# Nanobody mutations at a helix and strand of a stress-response A/B barrel protein

The nanobody covers a helical stretch and the neighbouring β-strand of its target, a stress-response A/B barrel domain-containing protein from Asteroideae. This surface mixes aliphatic side chains with small hydroxyl groups and a few charges. All structures and binding outcomes here are computational estimates, and none has been measured.

Target sequence: MGEVKHILVAKFKDGTSQQQIDDLIKGYANLVNQIEPMKSFQWGKDVSIENMHQGFTHVFESTFETIEGIATYVSHPVHVEFATLFLGHLDKVLIVDYKPTSVDP

Starting nanobody: QVQLVESGGGLVQAGGSLRLSCAASGIIDNIYNIGWYRQAPGKERELVAGILIGLDKPYYADSVKGRFTISRDNAKNTVYLQMNSLKPEDTAVYYCAAIRLAGTVLLYWGQGTQVTVSS

Modelled complex:
């Protein structure tokens, strides 16, 4: 019934190796197994052609059922430990949480 | 810039207590968290405990839960780590760290304070 998307858009610091990025992504994905309110995880690299990405390179999407689930996730010790590590490798980050809304054409 | 200054380390017998302080100064708006980390010789730095500033919510690593307590004095911009029931395994240099989100991600570390727990 309810769905909330947690969107994290990022640029990694210069000098972060591809192996470090791969390990961070695996750790991020594994939060699904450790934090009950986090229901799914997907990610991708920017493929835009309009050059409007503003330097961001990676997008991470997580799904929750409720805003309360996000609150539990944000303060969960496993998340805090991972987020501190993950954010430390980022040059910049943008986070948006939204409830998908359908509009009939 | 953010400046972080730790104090309160020292030598204590197993079972004893210490209280660490992390005083923050400078440009302290948009702080995501203030946290404590520790590093024993030959080991990687690990999370101990901290507080999410926006939510005013403490968090703890499993290894210290129930023994360590985080508190704040907002008037002094200081975060405290009360360490009770100390074990020799808690011996490490303890570092305070903060993440500031001000258009970019900025990570700040204190100098560290030594905690030594003798058996």

Numbering is sequential along each chain and follows no antibody scheme. At the start, nanobody CDR2 residues L52, K57 and Y59 cover target V74, S75 and V80. Y32 in CDR1 and I99 in CDR3 meet target L87, while V105 in CDR3 reaches the strand. Each variant is built on and compared with the template, the best design so far.

## 1. L55I/I99S

In the nanobody, L55 of CDR2 grazes target V74, and I99 rests against target T84 and L87. The variant is far less likely to bind, by the model, and is dropped. It has no reliable predicted placement, possibly because a small, polar serine cannot cover the nonpolar helix surface as isoleucine does.

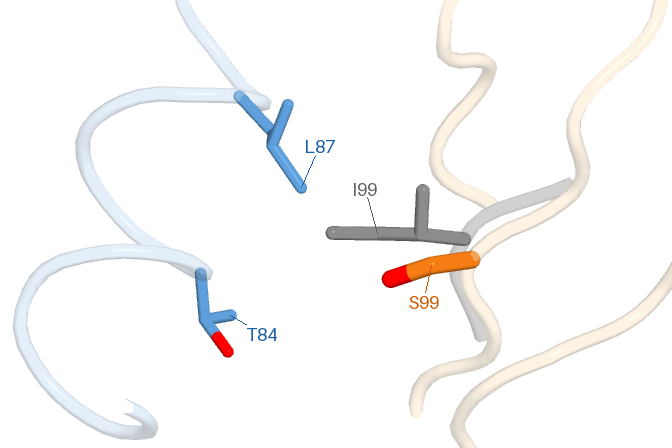
I99S is laid onto the earlier design's pose beside target T84 and L87, with the old side chain gray, the new one orange and target residues blue. These views use one predicted model apiece and draw its polar contacts as dashes; some don't hold up in repeat predictions, and the text doesn't count them.

## 2. L55I/L106S

The mutation at L55, beside target V74, is now paired with one at CDR3 residue L106, which has no persistent contact. Together they are expected to enhance affinity, and the variant becomes the template. I55 still only grazes V74 and S106 stays free, but framework L47 gains contact with target V80. In CDR3, L101 meets target V93 and G103 forms a backbone hydrogen bond with it. The benefit appears indirect and cannot be assigned to either mutation.

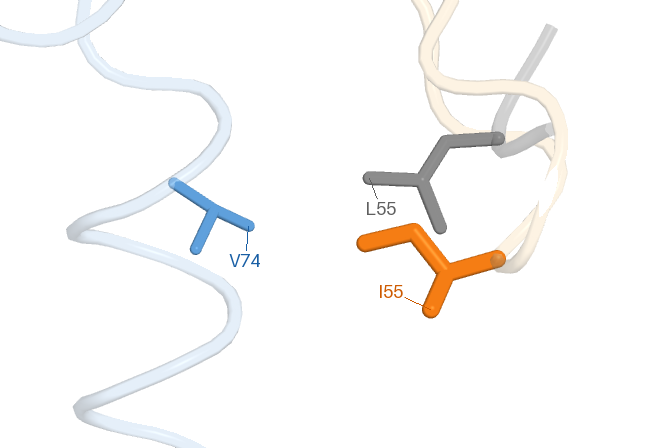
L55I is shown beside target V74.

## 3. I99S/V105G

Nanobody I99 covers target T84 and L87, while V105 nestles among target L87, L90, K92 and V93 and shares a backbone hydrogen bond with D91. A large reduction in affinity is expected, so the template stands. The model finds no convincing complex, plausibly because both mutations remove hydrophobic bulk and glycine also loosens CDR3.

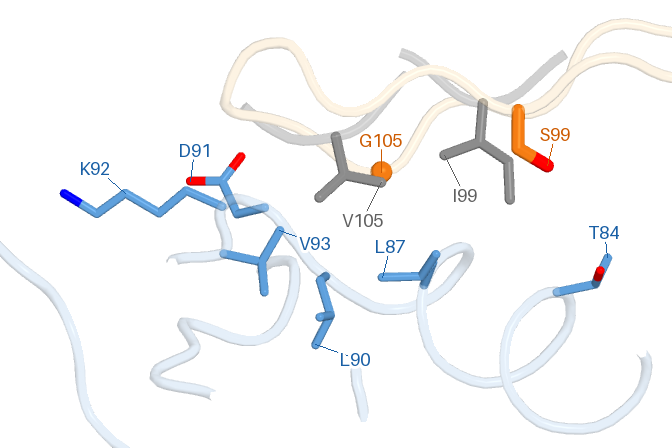
I99S/V105G is shown with target T84, L87 and L90 to V93.

## 4. N33Q/I55L/S106D

Nanobody N33 in CDR1 and S106 lack stable contacts, and I55 brushes target V74. By the model, the variant is about as likely to bind as the template, which is retained. Q33 gains a hydrogen bond to target T84, but nanobody Y32 and L101 lose contact with target L87 and V93, respectively. These changes may offset each other.

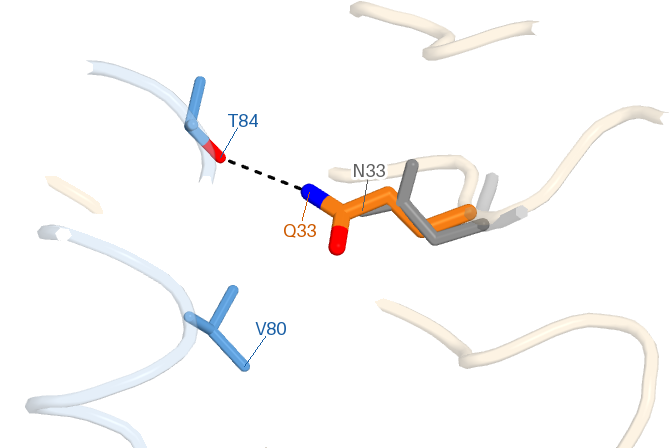
N33Q is shown near target V80 and T84.

## 5. L52I/I99K/G103K

Nanobody L52 lies against target V74 and S75, I99 against T84 and L87, and G103 bonds to the backbone of target V93. The mutations are expected to reduce affinity sharply and are discarded. No dependable pose emerges. A charged lysine beside target L87 is a plausible cause, although the other mutations may contribute.

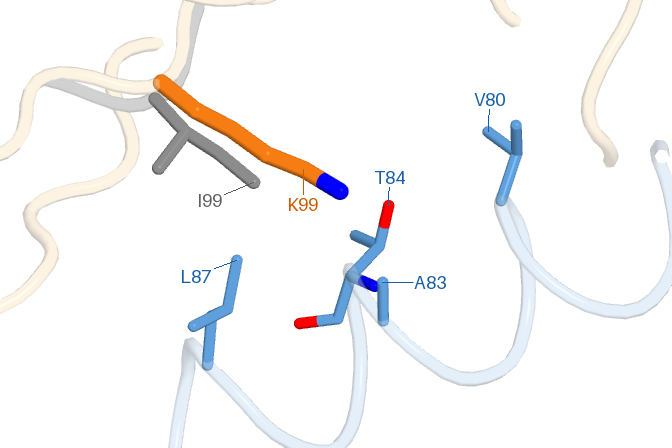
I99K is overlaid on the earlier pose with target V80, A83, T84 and L87.

## 6. L52Y/G103V/V105L

Three nanobody residues grow: L52 at target V74 and S75, G103 at the V93 backbone, and V105 between L87 and the strand. Binding is much less likely, by the model, and the template is kept. The variant cannot be placed reliably. Leucine preserves the hydrophobicity of position 105, so crowding or altered loop shape may be responsible.

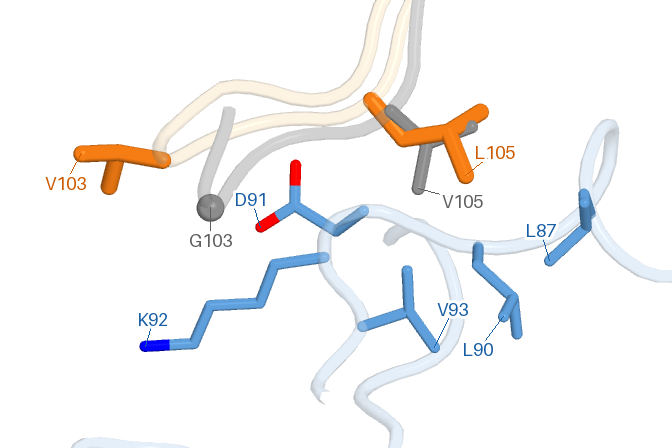
G103V/V105L is shown with target L87 and L90 to V93.

## 7. Y32I/I55L/T104G

Nanobody Y32 contacts target L87, I55 skims V74, and T104 in CDR3 lightly meets target D91 and K92. Expected affinity falls steeply, and the variant is set aside. Its binding geometry is uncertain. Loss of the aromatic ring or added CDR3 flexibility seems a likelier cause than I55L, which variant 4 tolerates.

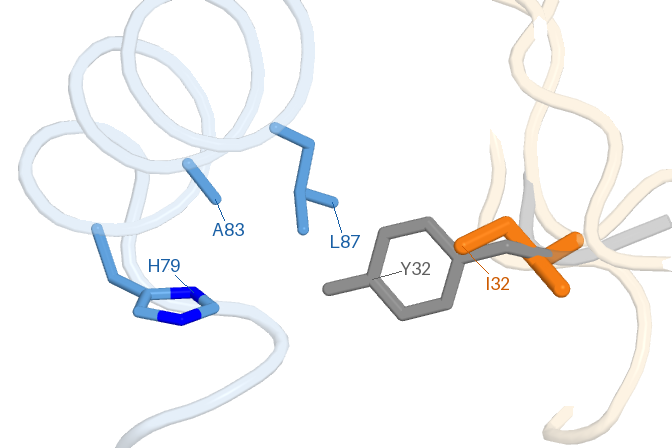
Y32I is shown with target H79, A83 and L87.

## 8. N30H/I55L

N30 in nanobody CDR1 has no lasting contact, and I55 sits at the fringe of target V74. Expected affinity is essentially unchanged, and the template stays. H30 remains off the target and L55 keeps the marginal contact, consistent with peripheral positions. Nanobody L101 loses its contact with target V93 at little apparent cost.

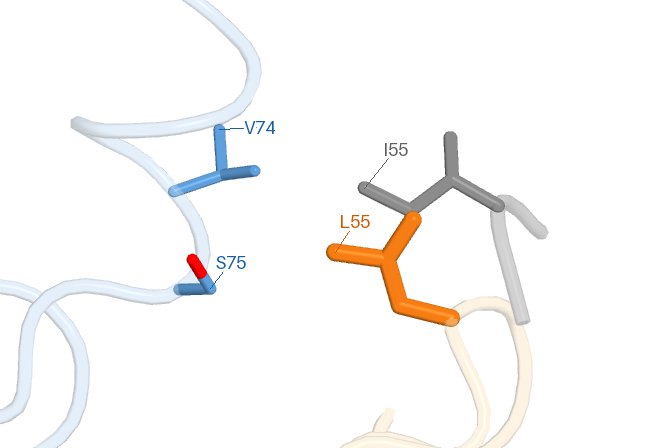
I55L is shown beside target V74 and S75.

## 9. I31F/I55L/S106N

Neither I31 in CDR1 nor S106 steadily engages the target, while nanobody I55 grazes target V74. This variant is more likely to bind, by the model, and becomes the template. F31 makes no stable contact, L55 still grazes V74, and N106 just reaches target K13.

Elsewhere, nanobody Y32 gains target A83, N33 hydrogen-bonds to T84, and L52 shifts from V74 to V80. Framework Y37 loses a hydrogen bond to target T84, and L47 leaves V80. The nanobody may be settling differently on the helix, but the contacts do not single out a responsible mutation.

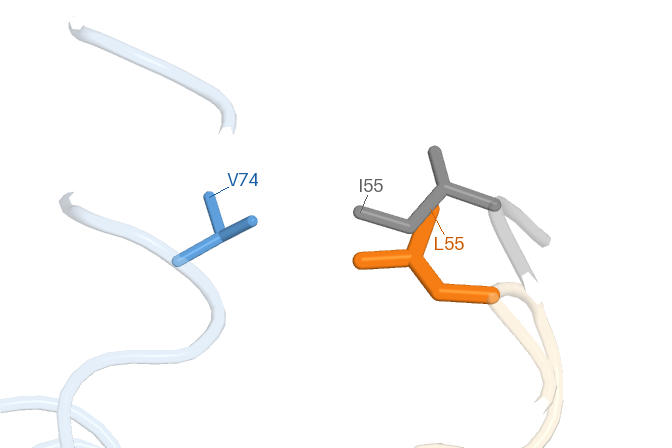
I55L is shown next to target V74.

## 10. L52M/I99L

Nanobody L52 now touches target S75 and V80, and I99 covers T84 and L87. The model leaves the likelihood of binding about level, so neither mutation is adopted. M52 contacts target V74 and S75, while L99 retains only L87. Nanobody Y37 engages target T84 and L47 regains V80, as Y32 and N33 lose their helix contacts. Keeping both side chains hydrophobic may permit this even exchange.

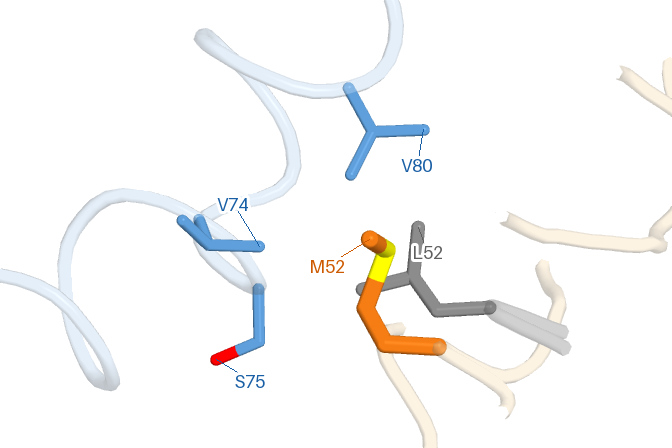
L52M is shown with target V74, S75 and V80.

## 11. L52F/Y59M/L101Y

Nanobody L52 contacts target S75 and V80, Y59 also lies on V80, and L101 brushes V93. The combination is expected to reduce affinity greatly and is not kept. With no trustworthy pose, the cause is unclear: the new rings may crowd the interface, or methionine may poorly replace the flat face of Y59.

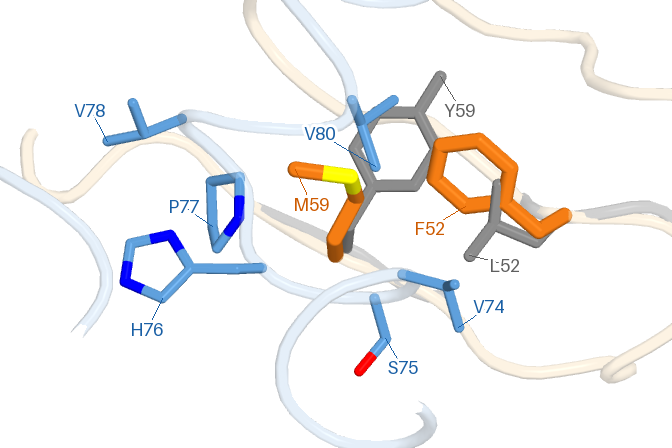
L52F/Y59M is overlaid on the earlier pose with target V74 to V78 and V80.

## 12. K57L/I99Q

Nanobody K57 rests on target S75 and hydrogen-bonds to it, while I99 covers T84 and L87. By the model, the variant is far less likely to bind, and the template holds. L57 keeps the contact without the bond. Q99 still touches both of its target partners and adds a hydrogen bond to the T84 backbone.

Framework Y37 and L47 gain helix contacts, while nanobody Y32, N33 and L52 lose some. The new bonds apparently do not repay the loss of lysine or the placement of a polar amide against target L87.

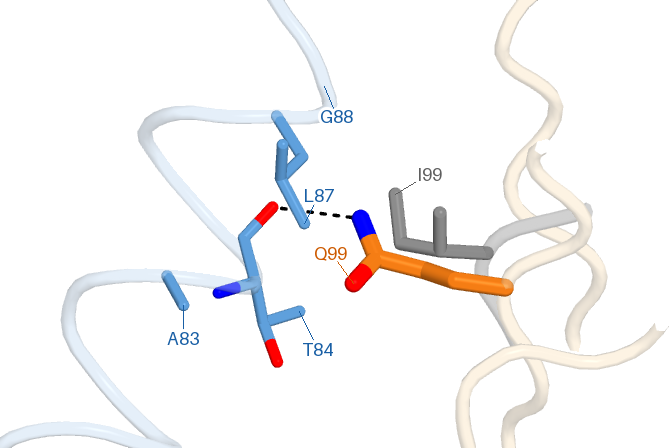
I99Q is shown with target A83, T84, L87 and G88.

## 13. L52S/L55I

In CDR2, L52 lies against target S75 and V80, and L55 only skims V74. The pair is expected to enhance affinity and is carried forward as the template. S52 makes only faint contact with target V74 and S75, whereas I55 now sits against A71 and V74.

Framework Y37 contacts and hydrogen-bonds to target T84, and L47 returns to V80. Nanobody Y32 leaves target A83, and N33 and K57 lose their hydrogen bonds. Since I55 only grazes the target in earlier designs with L52, the smaller serine may let it approach the helix.

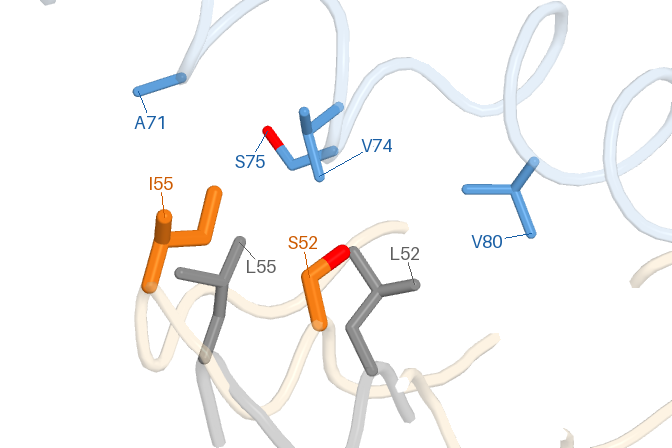
L52S/L55I is shown with target A71, V74, S75 and V80.

## 14. I99S/L107D

In CDR3, I99 covers target T84 and L87, and L107 lies over target G88. Binding becomes far less likely, by the model, and both mutations are dropped. No well-defined complex is predicted. Polar replacements probably strip hydrophobic cover from this end of the helix.

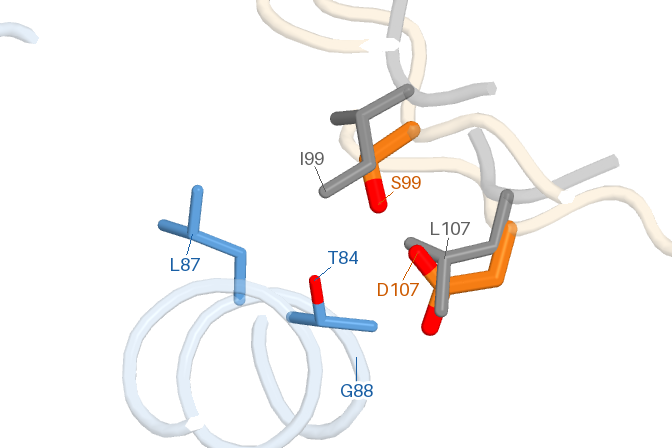
I99S/L107D is shown with target T84, L87 and G88.

## 15. F31I/L107D

Nanobody F31, which has no persistent contact, reverts to isoleucine, and L107 over target G88 again becomes aspartate. Affinity is expected to drop sharply, leaving the template in place. The pose is unresolved even with I99 intact. A carboxylate may be poorly suited to the backbone exposed at G88, although F31I could share the blame.

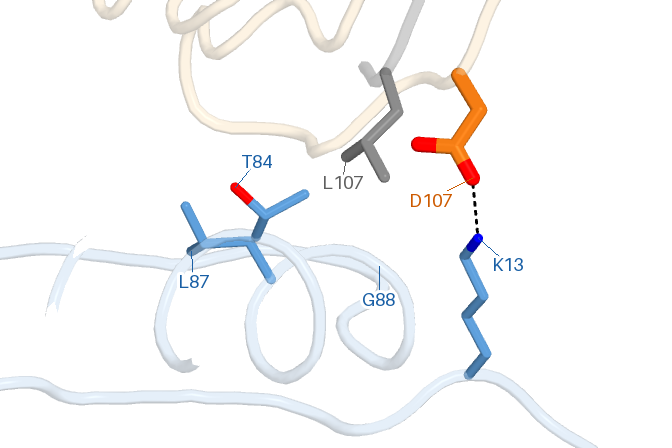
L107D is shown with target K13, T84, L87 and G88.

## 16. Y59W/T104H/V105K

Nanobody Y59 contacts target S75 and V80, T104 brushes D91 and K92, and V105 fills the space between L87 and the strand. The model rates this variant much less likely to bind, and it is discarded. No credible placement is found. Lysine in the largely nonpolar V105 site, near target K92, is a likely liability, though the larger rings may also interfere.

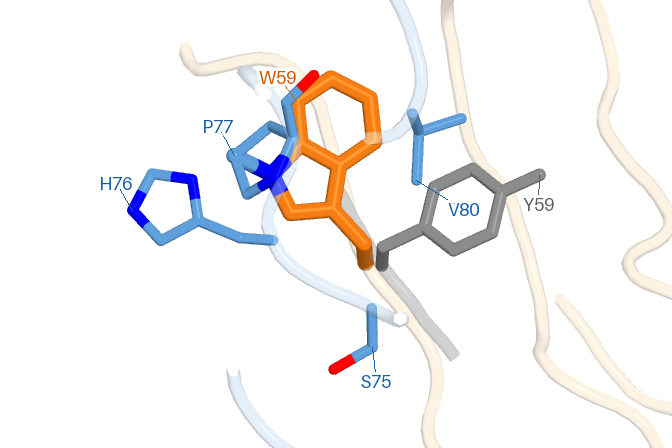
Y59W is shown with target S75, H76, P77 and V80.

## 17. F31I/S52L

Both nanobody positions revert to their starting residues: F31 has no stable contact, and S52 lightly meets target V74 and S75. A large reduction in affinity is expected, so the template is unchanged. L52 presses against V74 and S75, but nanobody I55 loses its hold on target A71 and V74, and Y37 no longer rests against T84. This supports the idea that a small residue at 52 makes room for its neighbours, although F31I is not separated from it.

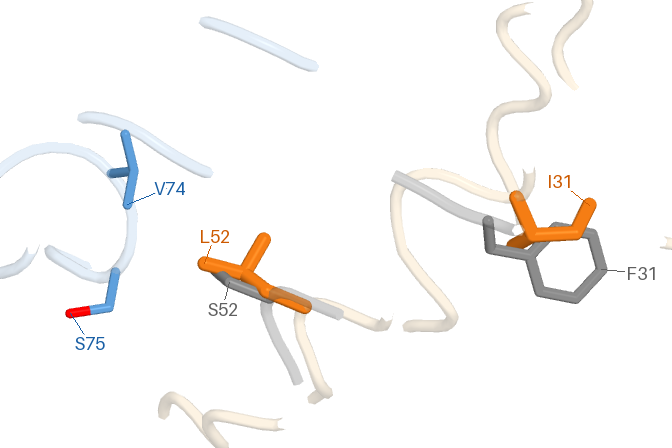
F31I/S52L is shown with target V74 and S75.

## 18. I99S/V105G

The mutations of variant 3 recur on the current template, removing I99 from target T84 and L87 and V105 from its site between helix and strand. The variant is again far less likely to bind, by the model, and is not retained. It lacks a reliable pose, suggesting that the revised CDR2 cannot make up for these CDR3 side chains.

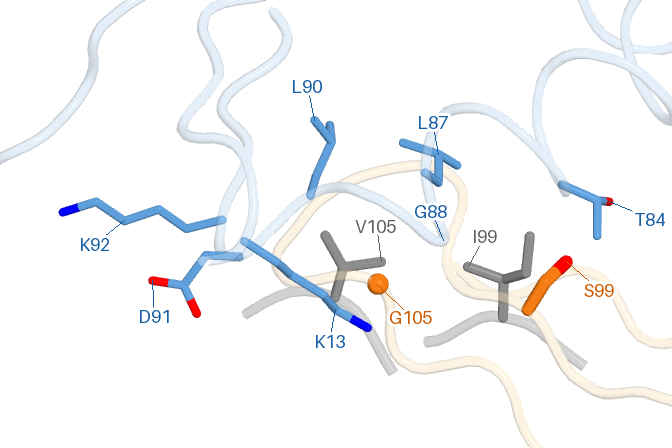
I99S/V105G is overlaid on the earlier pose with target residues including T84, L87, L90, D91 and K92.

## 19. I99F/L107H

Rings replace nanobody I99, at target T84 and L87, and L107, at target G88. The mutations are expected to reduce affinity greatly, and the template stands. The model cannot settle on a complex. Phenylalanine may be too bulky despite being hydrophobic, or histidine may be too polar for its site.

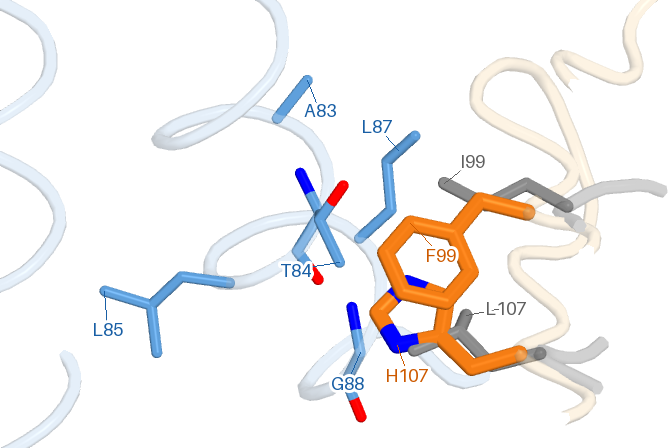
I99F/L107H is overlaid on the earlier pose with target A83, T84, L85, L87 and G88.

## Final design and target preferences

The best design is variant 13, which carries I31F/L52S/L55I/L106N relative to the start. By the model, it is far more likely to bind than the starting nanobody, although its interface is predicted with only moderate confidence.

Final nanobody: QVQLVESGGGLVQAGGSLRLSCAASGIIDNFYNIGWYRQAPGKERELVAGISIGIDKPYYADSVKGRFTISRDNAKNTVYLQMNSLKPEDTAVYYCAAIRLAGTVNLYWGQGTQVTVSS

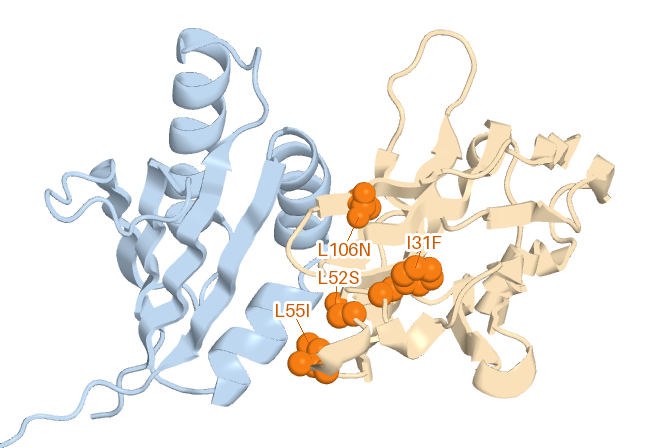
The final complex is shown with the target pale blue, the nanobody pale orange and side chains that differ from the start as orange spheres.

The predictions favor aliphatic CDR3 side chains where the target helix gives way to the strand: I99 on target T84 and L87, L107 over G88, and V105 among L87, L90, K92 and V93, with its backbone bonded to D91. Nanobody Y32 and L101 flank this patch. Leucine at 99 is tolerated alongside L52M.

Along the helix, the predictions favor a small serine at nanobody position 52 paired with isoleucine at 55, which reaches target A71 and V74. Nanobody K57 and Y59 cover target S75, framework L47 joins Y59 at target V80, and framework Y37 hydrogen-bonds to target T84. F31 and N106 belong to the favored nanobody, but contacts do not explain their roles.

The predictions disfavor variants that put polar, charged or aromatic residues at 99, aspartate or histidine at 107, or glycine, leucine or lysine at 105, as well as those with aromatic rings at 52. Because every variant combines mutations, these preferences for individual positions remain inferences.